An isoleucine sits just short of the end of the target chain, offering a greasy knob in a largely polar site. The target is a DUF2383 domain-containing protein from Methyloversatilis universalis, and the binder is an 85-residue minibinder that lays two helices against it.

Target sequence: MSAAHYTDTLNALIATCRDGEHGFNACATHAQASQLKTLFRERADAYRSAAETLQNVVSRSGVEPDASGSVSGALHRGWVSLRSTLPGDDNLAMLNEAERAEDRALTRYRDALSQSLPADIRLMVEHQLRAARQSHDRIRLLRDQYRAIA

Starting binder: MLSKEKKIAIAKKNAIKAEIKKLLKKANKIWDKIDAARERYGYKSYDDMDDPDGKALYNEYQAVMSEIDNLNKKRLALKKFIKSQ

Backbone model:
């Protein structure tokens, strides 16, 4: 297994995590209910920490003649742009966006785990996937509750 | 024209919707108190609060959220019944 192969996999997850950090911070800004603002901010912080953990692994690999700038910037704009134009109830709208984002993140984590990864890296990625699954389940429950009153 | 049974079910569903809306507002007010207690006592997580007043607030919040879940199940059952008429 080439270190370049799993480094590419981790760089893709880092991009997903940075998208999550910025997108969930935007969700927190737009949501009205304080319980939702807290949920979204904590999830954004979790994505920031997850990205830092993955970046530390990539840095320690010694393999990367680094291209990390190529995954920055452009991905964040999609999340911010979409939120500024969404109609309707801010709480439900942000829960819908958050649910879609976590569903995409789950797909990206599952794709990463379908690759060959060193055992310690696999365990770390599995831990992050469990956090995303727990977040997705909680968001879906809250979305269903806010849908009831839409 | 709508049957009497269908009209009664619609009225019940709408009353449940209004109750859920009121309970979501109540839950958010309790959450504000939980946030204030967490900040005052330095807790990292609301699950870790071990003072009696903080525990009581968290238990009250969870009870309201559980009641919303139960009401939403009833609302969805009424919605299905209305659709079958």
């Amino acid at each position: 297994m080439s270190a370049a192969h799993y480094t590419d996999t981790l760089n893709a997850l880092i991009a997903t995590c940075r998208d999550g950090e910025h997108g969930f911070n935007a969700c927190a800004t737009h949501a009205q209910a304080s319980q939702l603002k807290t949920l979204f901010r904590e999830r954004a912080d979790a994505y920031r920490s997850a990205a830092e953990t993955l970046q530390n692994v990539v840095s320690r690999s010694g393999v990367e003649p680094d291209a990390s700038g190529s995954v920055s910037g452009a991905l964040h704009r999609g999340w911010v742009s979409l939120r500024s134009t969404l109609p309707g109830d801010d709480n439900l709208a942000m829960l819908n966006e958050a649910e879609r984002a976590e569903d995409r993140a789950l797909t990206r984590y599952r794709d990463a785990l379908s690759q060959s990864l060193p055992a310690d890296i696999r365990l770390m990625v599995e831990h992050q996937l469990r956090a995303a699954r727990q977040s997705h389940d909680r968001i879906r429950l809250l979305r269903d509750q806010y849908r009831a009153i839409a | 024209m709508l049957s009497k049974e269908k009209k009664i079910a619609i009225a019940k569903k709408n009353a449940i919707k209004a109750e859920i809306k009121k309970l979501l507002k109540k839950a958010n007010k309790i959450w504000d108190k939980i946030d204030a207690a967490r900040e005052r006592y330095g807790y990292k997580s609301y699950d870790d609060m071990d003072d009696p007043d903080g525990k009581a607030l968290y238990n009250e919040y969870q009870a309201v959220m559980s009641e919303i879940d139960n009401l939403n199940k009833k609302r969805l059952a009424l919605k299905k019944f209305i659709k079958s008429q």

Every structure here is predicted, and every binding outcome is inferred from those predictions rather than measured.

The binder's first helix runs from that isoleucine, target Ile149, across target Ser34, Gln35 and Thr38 to Glu42. Its second helix meets target Gln35, Gln145 and Ala148. Each mutant changes the binder and is compared with the parent, meaning the best design so far.

## Asn28Phe and Tyr46Phe

Q: Do Asn28Phe and Tyr46Phe reduce the binder's hold on the target?

A: Yes, the predicted hold is greatly reduced. In the first helix, Asn28 hydrogen-bonds to target Ser34 and to the backbone of target Ser34 and Gln35, which a phenylalanine side chain cannot do. That loss is the likelier cause, since the binder's loop residue Tyr46 has no steady contact here, but the pair does not separate them.

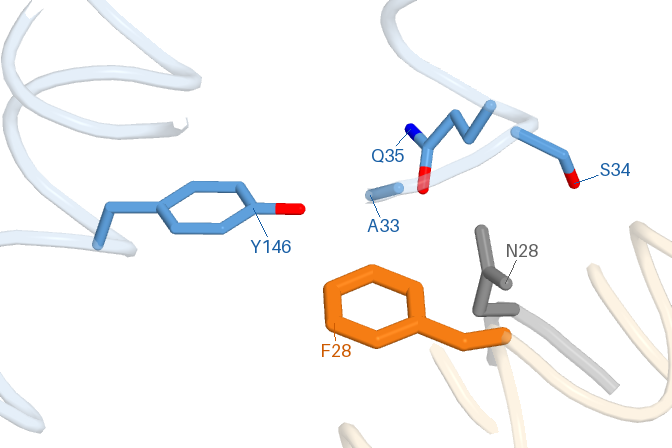
Asn28Phe beside target Ala33, Ser34, Gln35 and Tyr146, with the old side chain gray, the new one orange and target residues blue. In every panel, a dashed line is a polar contact in that particular model; the text counts only contacts that most of the models share.

## Lys17Leu and Leu24Phe

Q: With Lys17Leu and Leu24Phe, which way does binding move?

A: Downward: predicted binding deteriorates sharply. Both first-helix residues rest against target Ile149 in the parent, with Lys17 also bonding to the backbone of target Ala150 and Leu24 touching target Tyr146. The mutant cannot be placed reliably, perhaps because leucine drops the hydrogen bond while phenylalanine crowds the patch.

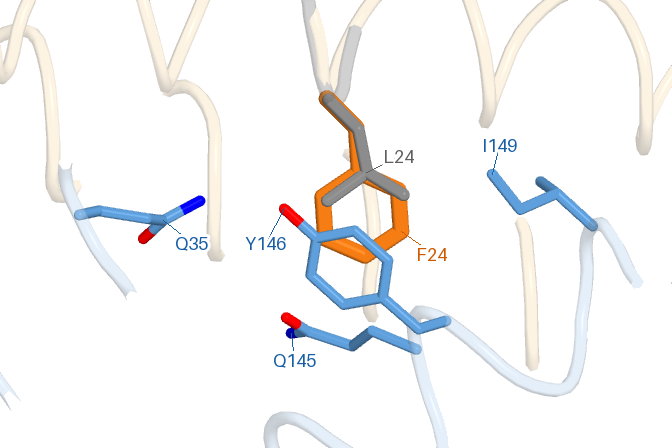
Leu24Phe overlaid on the parent's pose, near target Gln145, Tyr146 and Ile149.

## Arg38Glu and Asn72Leu

Q: In choosing what to keep, should we expect Arg38Glu with Asn72Leu to bind worse than the parent?

A: Yes, it is predicted to be far worse. Arg38, in the first helix, forms a salt bridge with target Glu42, so glutamate would turn attraction into repulsion. Asn72, in the second, only grazes target Asp144 and Ala148, and its share of the loss is unknown.

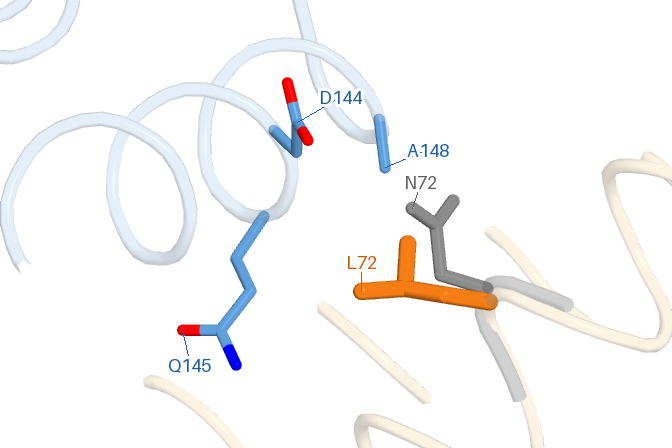
Asn72Leu overlaid on the parent's pose, near target Asp144, Gln145 and Ala148.

## Arg38Gln

Q: Does Arg38Gln alone loosen the hold?

A: Yes, the modelled hold is much looser. Neutral glutamine would not repel target Glu42, yet no dependable binding arrangement emerges. Losing arginine's charge or reach seems enough to unsettle this parent.

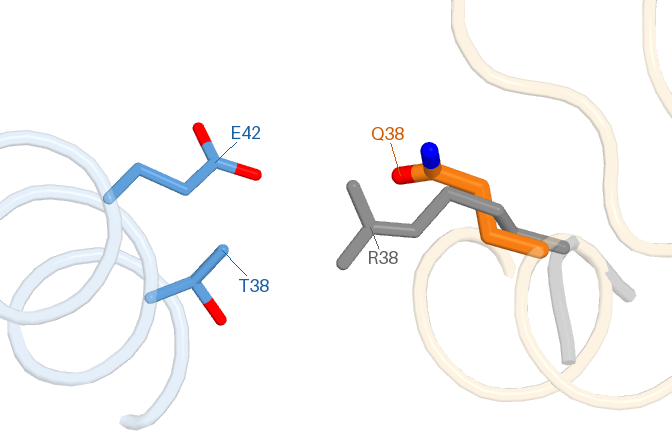
Arg38Gln overlaid on the parent's pose, near target Thr38 and Glu42.

## Asn28Tyr

Q: In which direction does Asn28Tyr take binding?

A: Steeply downward, by prediction. Tyrosine can hydrogen-bond, but its hydroxyl sits at the far end of a large ring. It probably cannot replace a short amide tucked against the backbone of target Ser34 and Gln35.

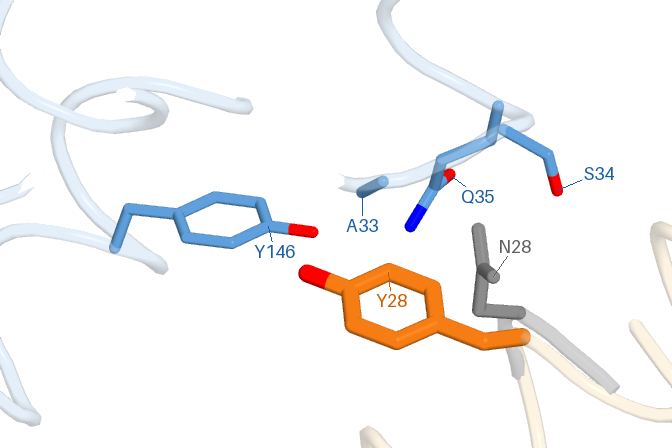
Asn28Tyr overlaid on the parent's pose, near target Ala33, Ser34 and Gln35.

## Trp31Tyr

Q: Should Trp31Tyr bind worse than the parent?

A: Yes, far worse in the prediction. Trp31, in the first helix, lies across target Ser34, Gln35 and Thr38 and hydrogen-bonds to that threonine. The mutant has no convincing placement, suggesting that tyrosine cannot match tryptophan's breadth and bonding geometry.

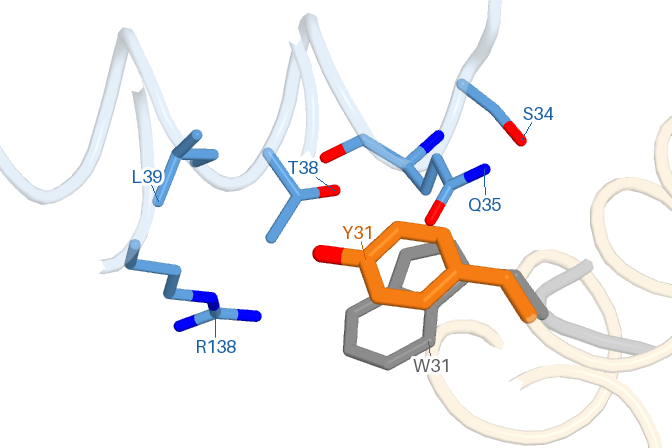
Trp31Tyr overlaid on the parent's pose, near target Ser34, Gln35 and Thr38.

## Asp47Glu

Q: Does Asp47Glu weaken the binder's hold?

A: No, the predicted hold becomes firmer. This loop position keeps its negative charge and gains a methylene group. Neither side chain touches the target consistently, so the contacts do not explain the gain. Glu47 is carried forward in the new parent.

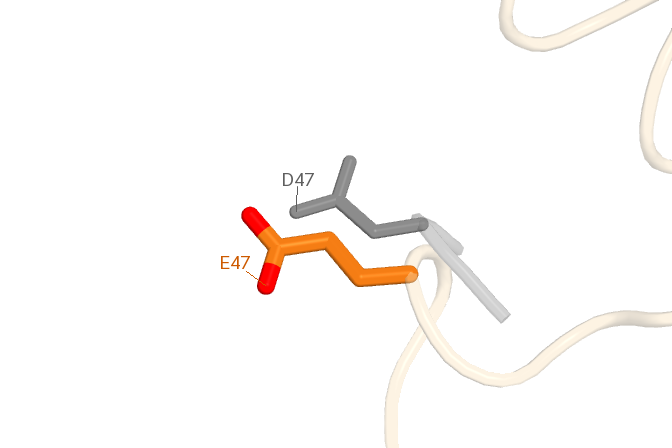
Asp47Glu, with no target residue close enough to be drawn.

## Leu24Phe

Q: For Leu24Phe by itself, which way does binding go?

A: Downward: computed binding falls a long way. Leucine nestles against target Tyr146 and Ile149, whereas the mutant finds no reliable fit. Both side chains are hydrophobic, so size or shape is the likely problem.

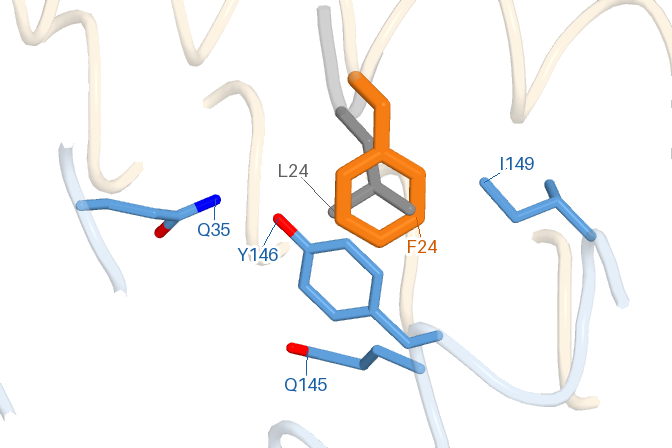
Leu24Phe beside target Gln35, Gln145, Tyr146 and Ile149.

## Lys17Met

Q: As a candidate to keep, should Lys17Met bind worse than the parent?

A: Yes, it is expected to bind far worse. Methionine could mimic the lysine stem lying on target Ile149, but it lacks the charged tip that bonds to the backbone of target Ala150. That tip appears to matter in this parent.

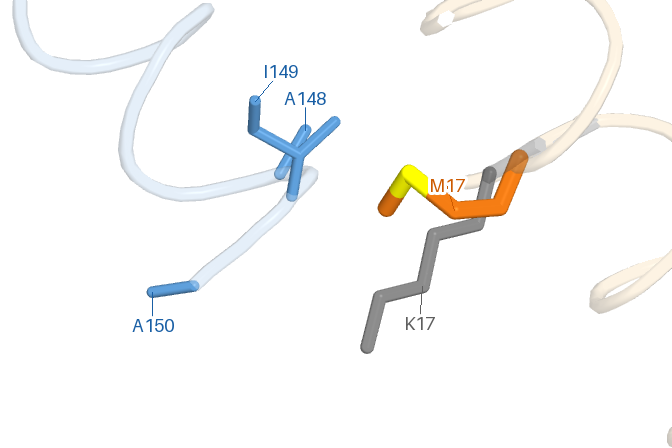
Lys17Met overlaid on the parent's pose, near target Ala148, Ile149 and Ala150.

## Trp31Tyr on the Glu47 parent

Q: With Glu47 in the binder, does Trp31Tyr reduce the hold?

A: Yes, the predicted hold drops severely. The binder shifts, and Tyr31 leaves the patch around target Thr38 to lie against target Asn96 and Glu99, hydrogen-bonding to the latter. Binder Asn28 also loses its contact with target Ala33 and its bonds to target Ser34. Tryptophan seems to help fix the position of the whole helix.

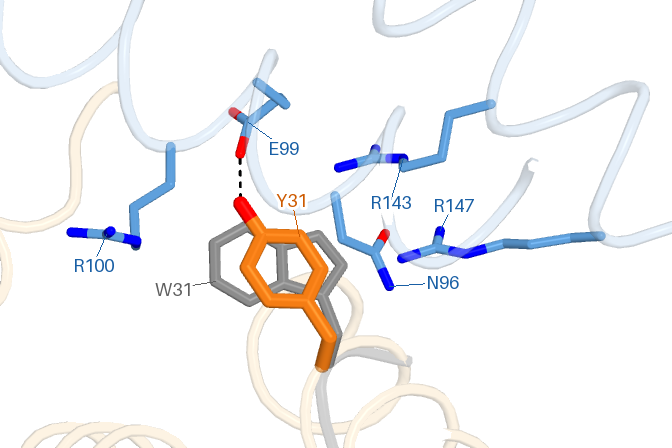
Trp31Tyr with the parent overlaid on the new pose, near target Asn96, Glu99 and Arg100.

## Lys21Glu and Met65Ser

Q: What direction does binding take with Lys21Glu and Met65Ser?

A: Upward: predicted binding improves. In the first helix, Glu21 leans on target Ile149 as lysine does. In the second, Ser65 keeps methionine's backbone hydrogen bond to target Gln145 and adds one through its hydroxyl. That glutamine also gains packing from binder Leu24 and recovers the bond from binder Asp69 seen in the starting design.

A small polar residue may let the binder close around target Gln145, though neither change is tested alone. Both pass into the new parent.

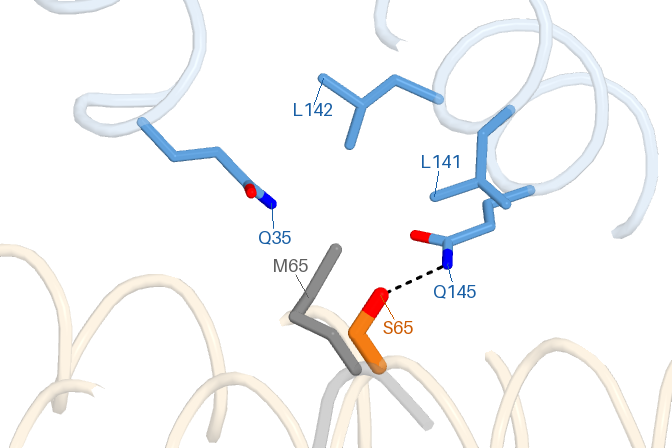
Met65Ser beside target Gln35, Leu141, Leu142 and Gln145.

## Asn28Ser and Trp31His

Q: Do Asn28Ser and Trp31His loosen the binder's grip?

A: Yes, the modelled grip is far weaker. In this parent, Asn28 bonds to target Tyr146 as well as Ser34 and Gln35, while Trp31 covers target Gln35 and Thr38. Both replacements can hydrogen-bond, but they are smaller, and either may fall short of its partners.

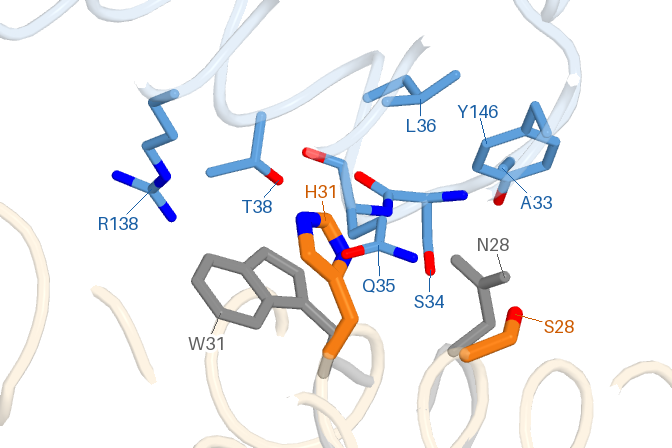
Asn28Ser and Trp31His overlaid on the parent's pose, near target Ser34, Gln35, Thr38 and Tyr146.

## Asp69Tyr and Arg75Leu

Q: Should we expect Asp69Tyr with Arg75Leu to bind worse than the parent?

A: Yes, it is predicted to be worse. In the second helix, Tyr69 trades a hydrogen bond to target Gln145 for contact with target Leu141, while Leu75 still touches target Ala148. Binder Ser65 loses its backbone bond to that glutamine, and binder Tyr46 no longer rests on target Arg138. The new hydrophobic contact apparently fails to cover these losses.

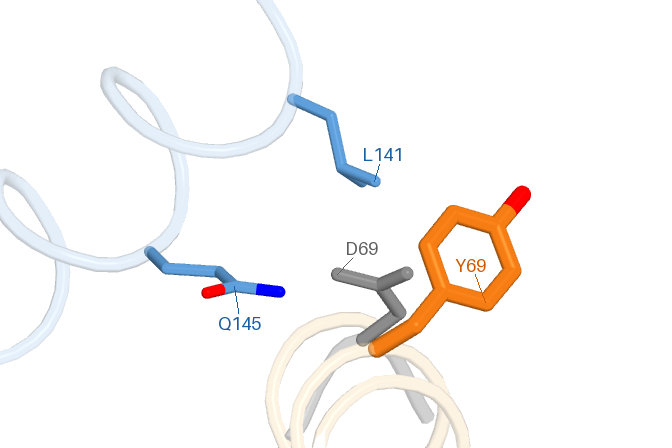
Asp69Tyr beside target Leu141 and Gln145.

## Ser65Thr

Q: Which way does Ser65Thr move binding?

A: Downward, and by a wide predicted margin. Threonine keeps a hydroxyl but loses serine's bonds to target Gln145, merely brushing it and target Leu141. Binder Tyr46 also loses its contact with target Glu42. The added methyl probably obstructs the close approach that serine allows.

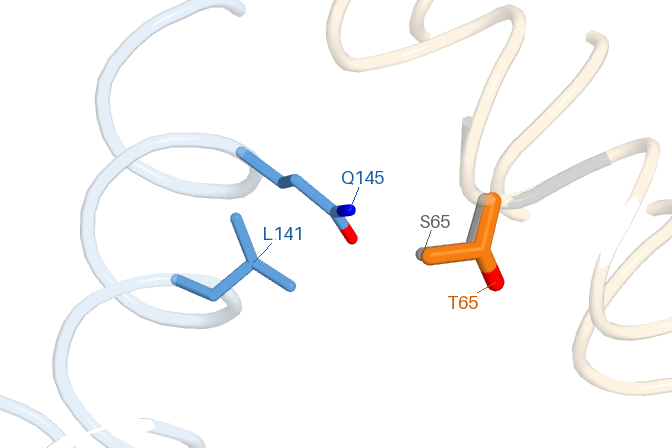
Ser65Thr beside target Leu141 and Gln145.

## Ile20Phe

Q: Does Ile20Phe reduce the hold on the target?

A: Yes, the computed hold is greatly reduced. Ile20, in the first helix, sits against target Ala148 and Ile149, and the mutant has no trustworthy placement. As at binder position 24, an aromatic ring may be too bulky for this patch.

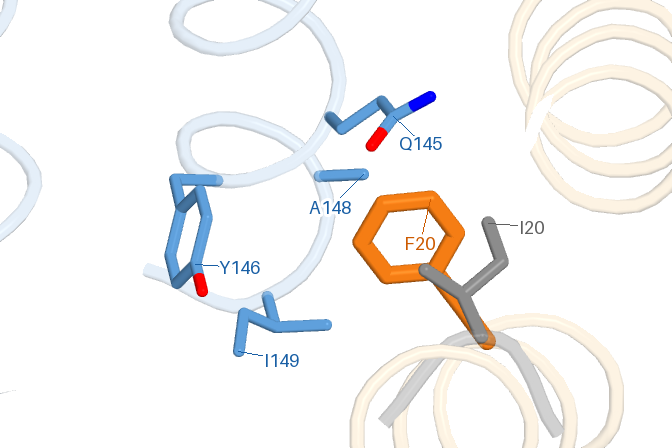
Ile20Phe overlaid on the parent's pose, near target Tyr146, Ala148 and Ile149.

## Lys44Tyr

Q: For Lys44Tyr, does binding move up or down?

A: Down: predicted binding deteriorates badly. Lys44 lies in the binder's loop and only skims target Glu42. Tyrosine removes a positive charge and might alter the loop, but the contacts do not account for so large an effect.

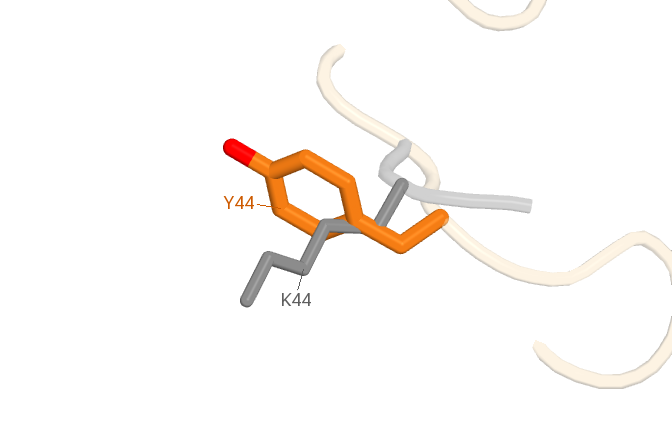
Lys44Tyr overlaid on the parent's pose, with no target residue close enough to be drawn.

## Tyr46Arg and Ile68Thr

Q: Weighed against the parent, should Tyr46Arg with Ile68Thr bind worse?

A: Yes, far worse by prediction. The parent's Tyr46 reaches from the loop to target Glu42 and Arg138 and hydrogen-bonds to the latter, where another arginine could be repelled. Threonine also shrinks the nonpolar surface that Ile68, in the second helix, offers target Gln145. Either change could be responsible.

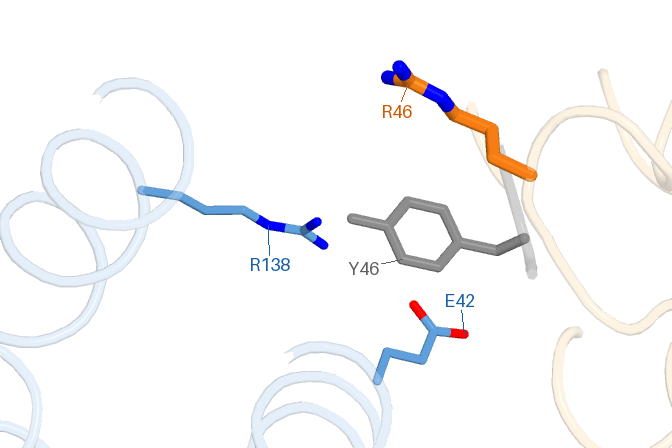
Tyr46Arg overlaid on the parent's pose, near target Glu42 and Arg138.

## Ile68His

Q: In deciding whether to keep Ile68His, should we expect weaker binding than the parent's?

A: Yes, predicted binding is much weaker. Isoleucine presses against target Gln145, while the histidine mutant cannot be positioned with confidence. A flat, polar ring seems a poor substitute for that branched hydrocarbon support.

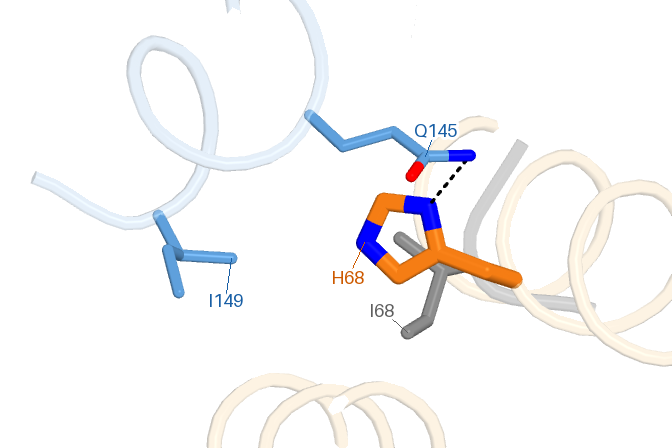
Ile68His beside target Gln145 and Ile149.

## What this target wants

The best design overall carries Lys21Glu, Asp47Glu and Met65Ser. It is predicted to bind far better than the start, with a confidently modelled interface.

Final binder: MLSKEKKIAIAKKNAIKAEIEKLLKKANKIWDKIDAARERYGYKSYEDMDDPDGKALYNEYQAVSSEIDNLNKKRLALKKFIKSQ

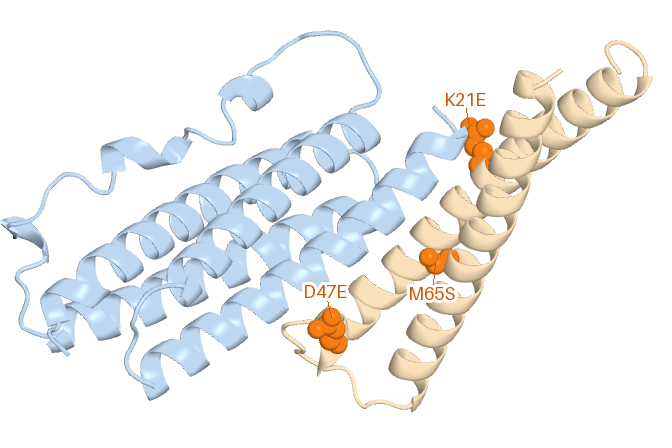
The whole final complex, with the target pale blue, the binder pale orange and the side chains that differ from the start as orange spheres.

Around target Ile149, the predictions favor aliphatic side chains, Ile20 and Leu24, over phenylalanine. Beside them, binder position 21 touches the same knob with either charge, and position 17 does better with lysine than methionine. Against target Ser34, Gln35 and Thr38, they favor the short amide of Asn28 and the broad ring of Trp31. Binder Asp32, Asp35 and Tyr61 add hydrogen bonds there, though no mutant tests them.

Around target Gln145, the favored arrangement combines small polar partners, Ser65 and Asp69, with nonpolar support from Leu24 and Ile68. The best binder's loop carries Glu47, for reasons the contacts leave open, and sets Tyr46 against target Glu42 and Arg138. Binder Arg38 matters in the starting design, although its salt bridge is absent from the final interface.

Above all, the predictions favor keeping the fit exact: avoid adding bulk at snug positions, even a methyl at binder position 65, and avoid replacing a well-placed hydrogen-bonding group with one of a different reach.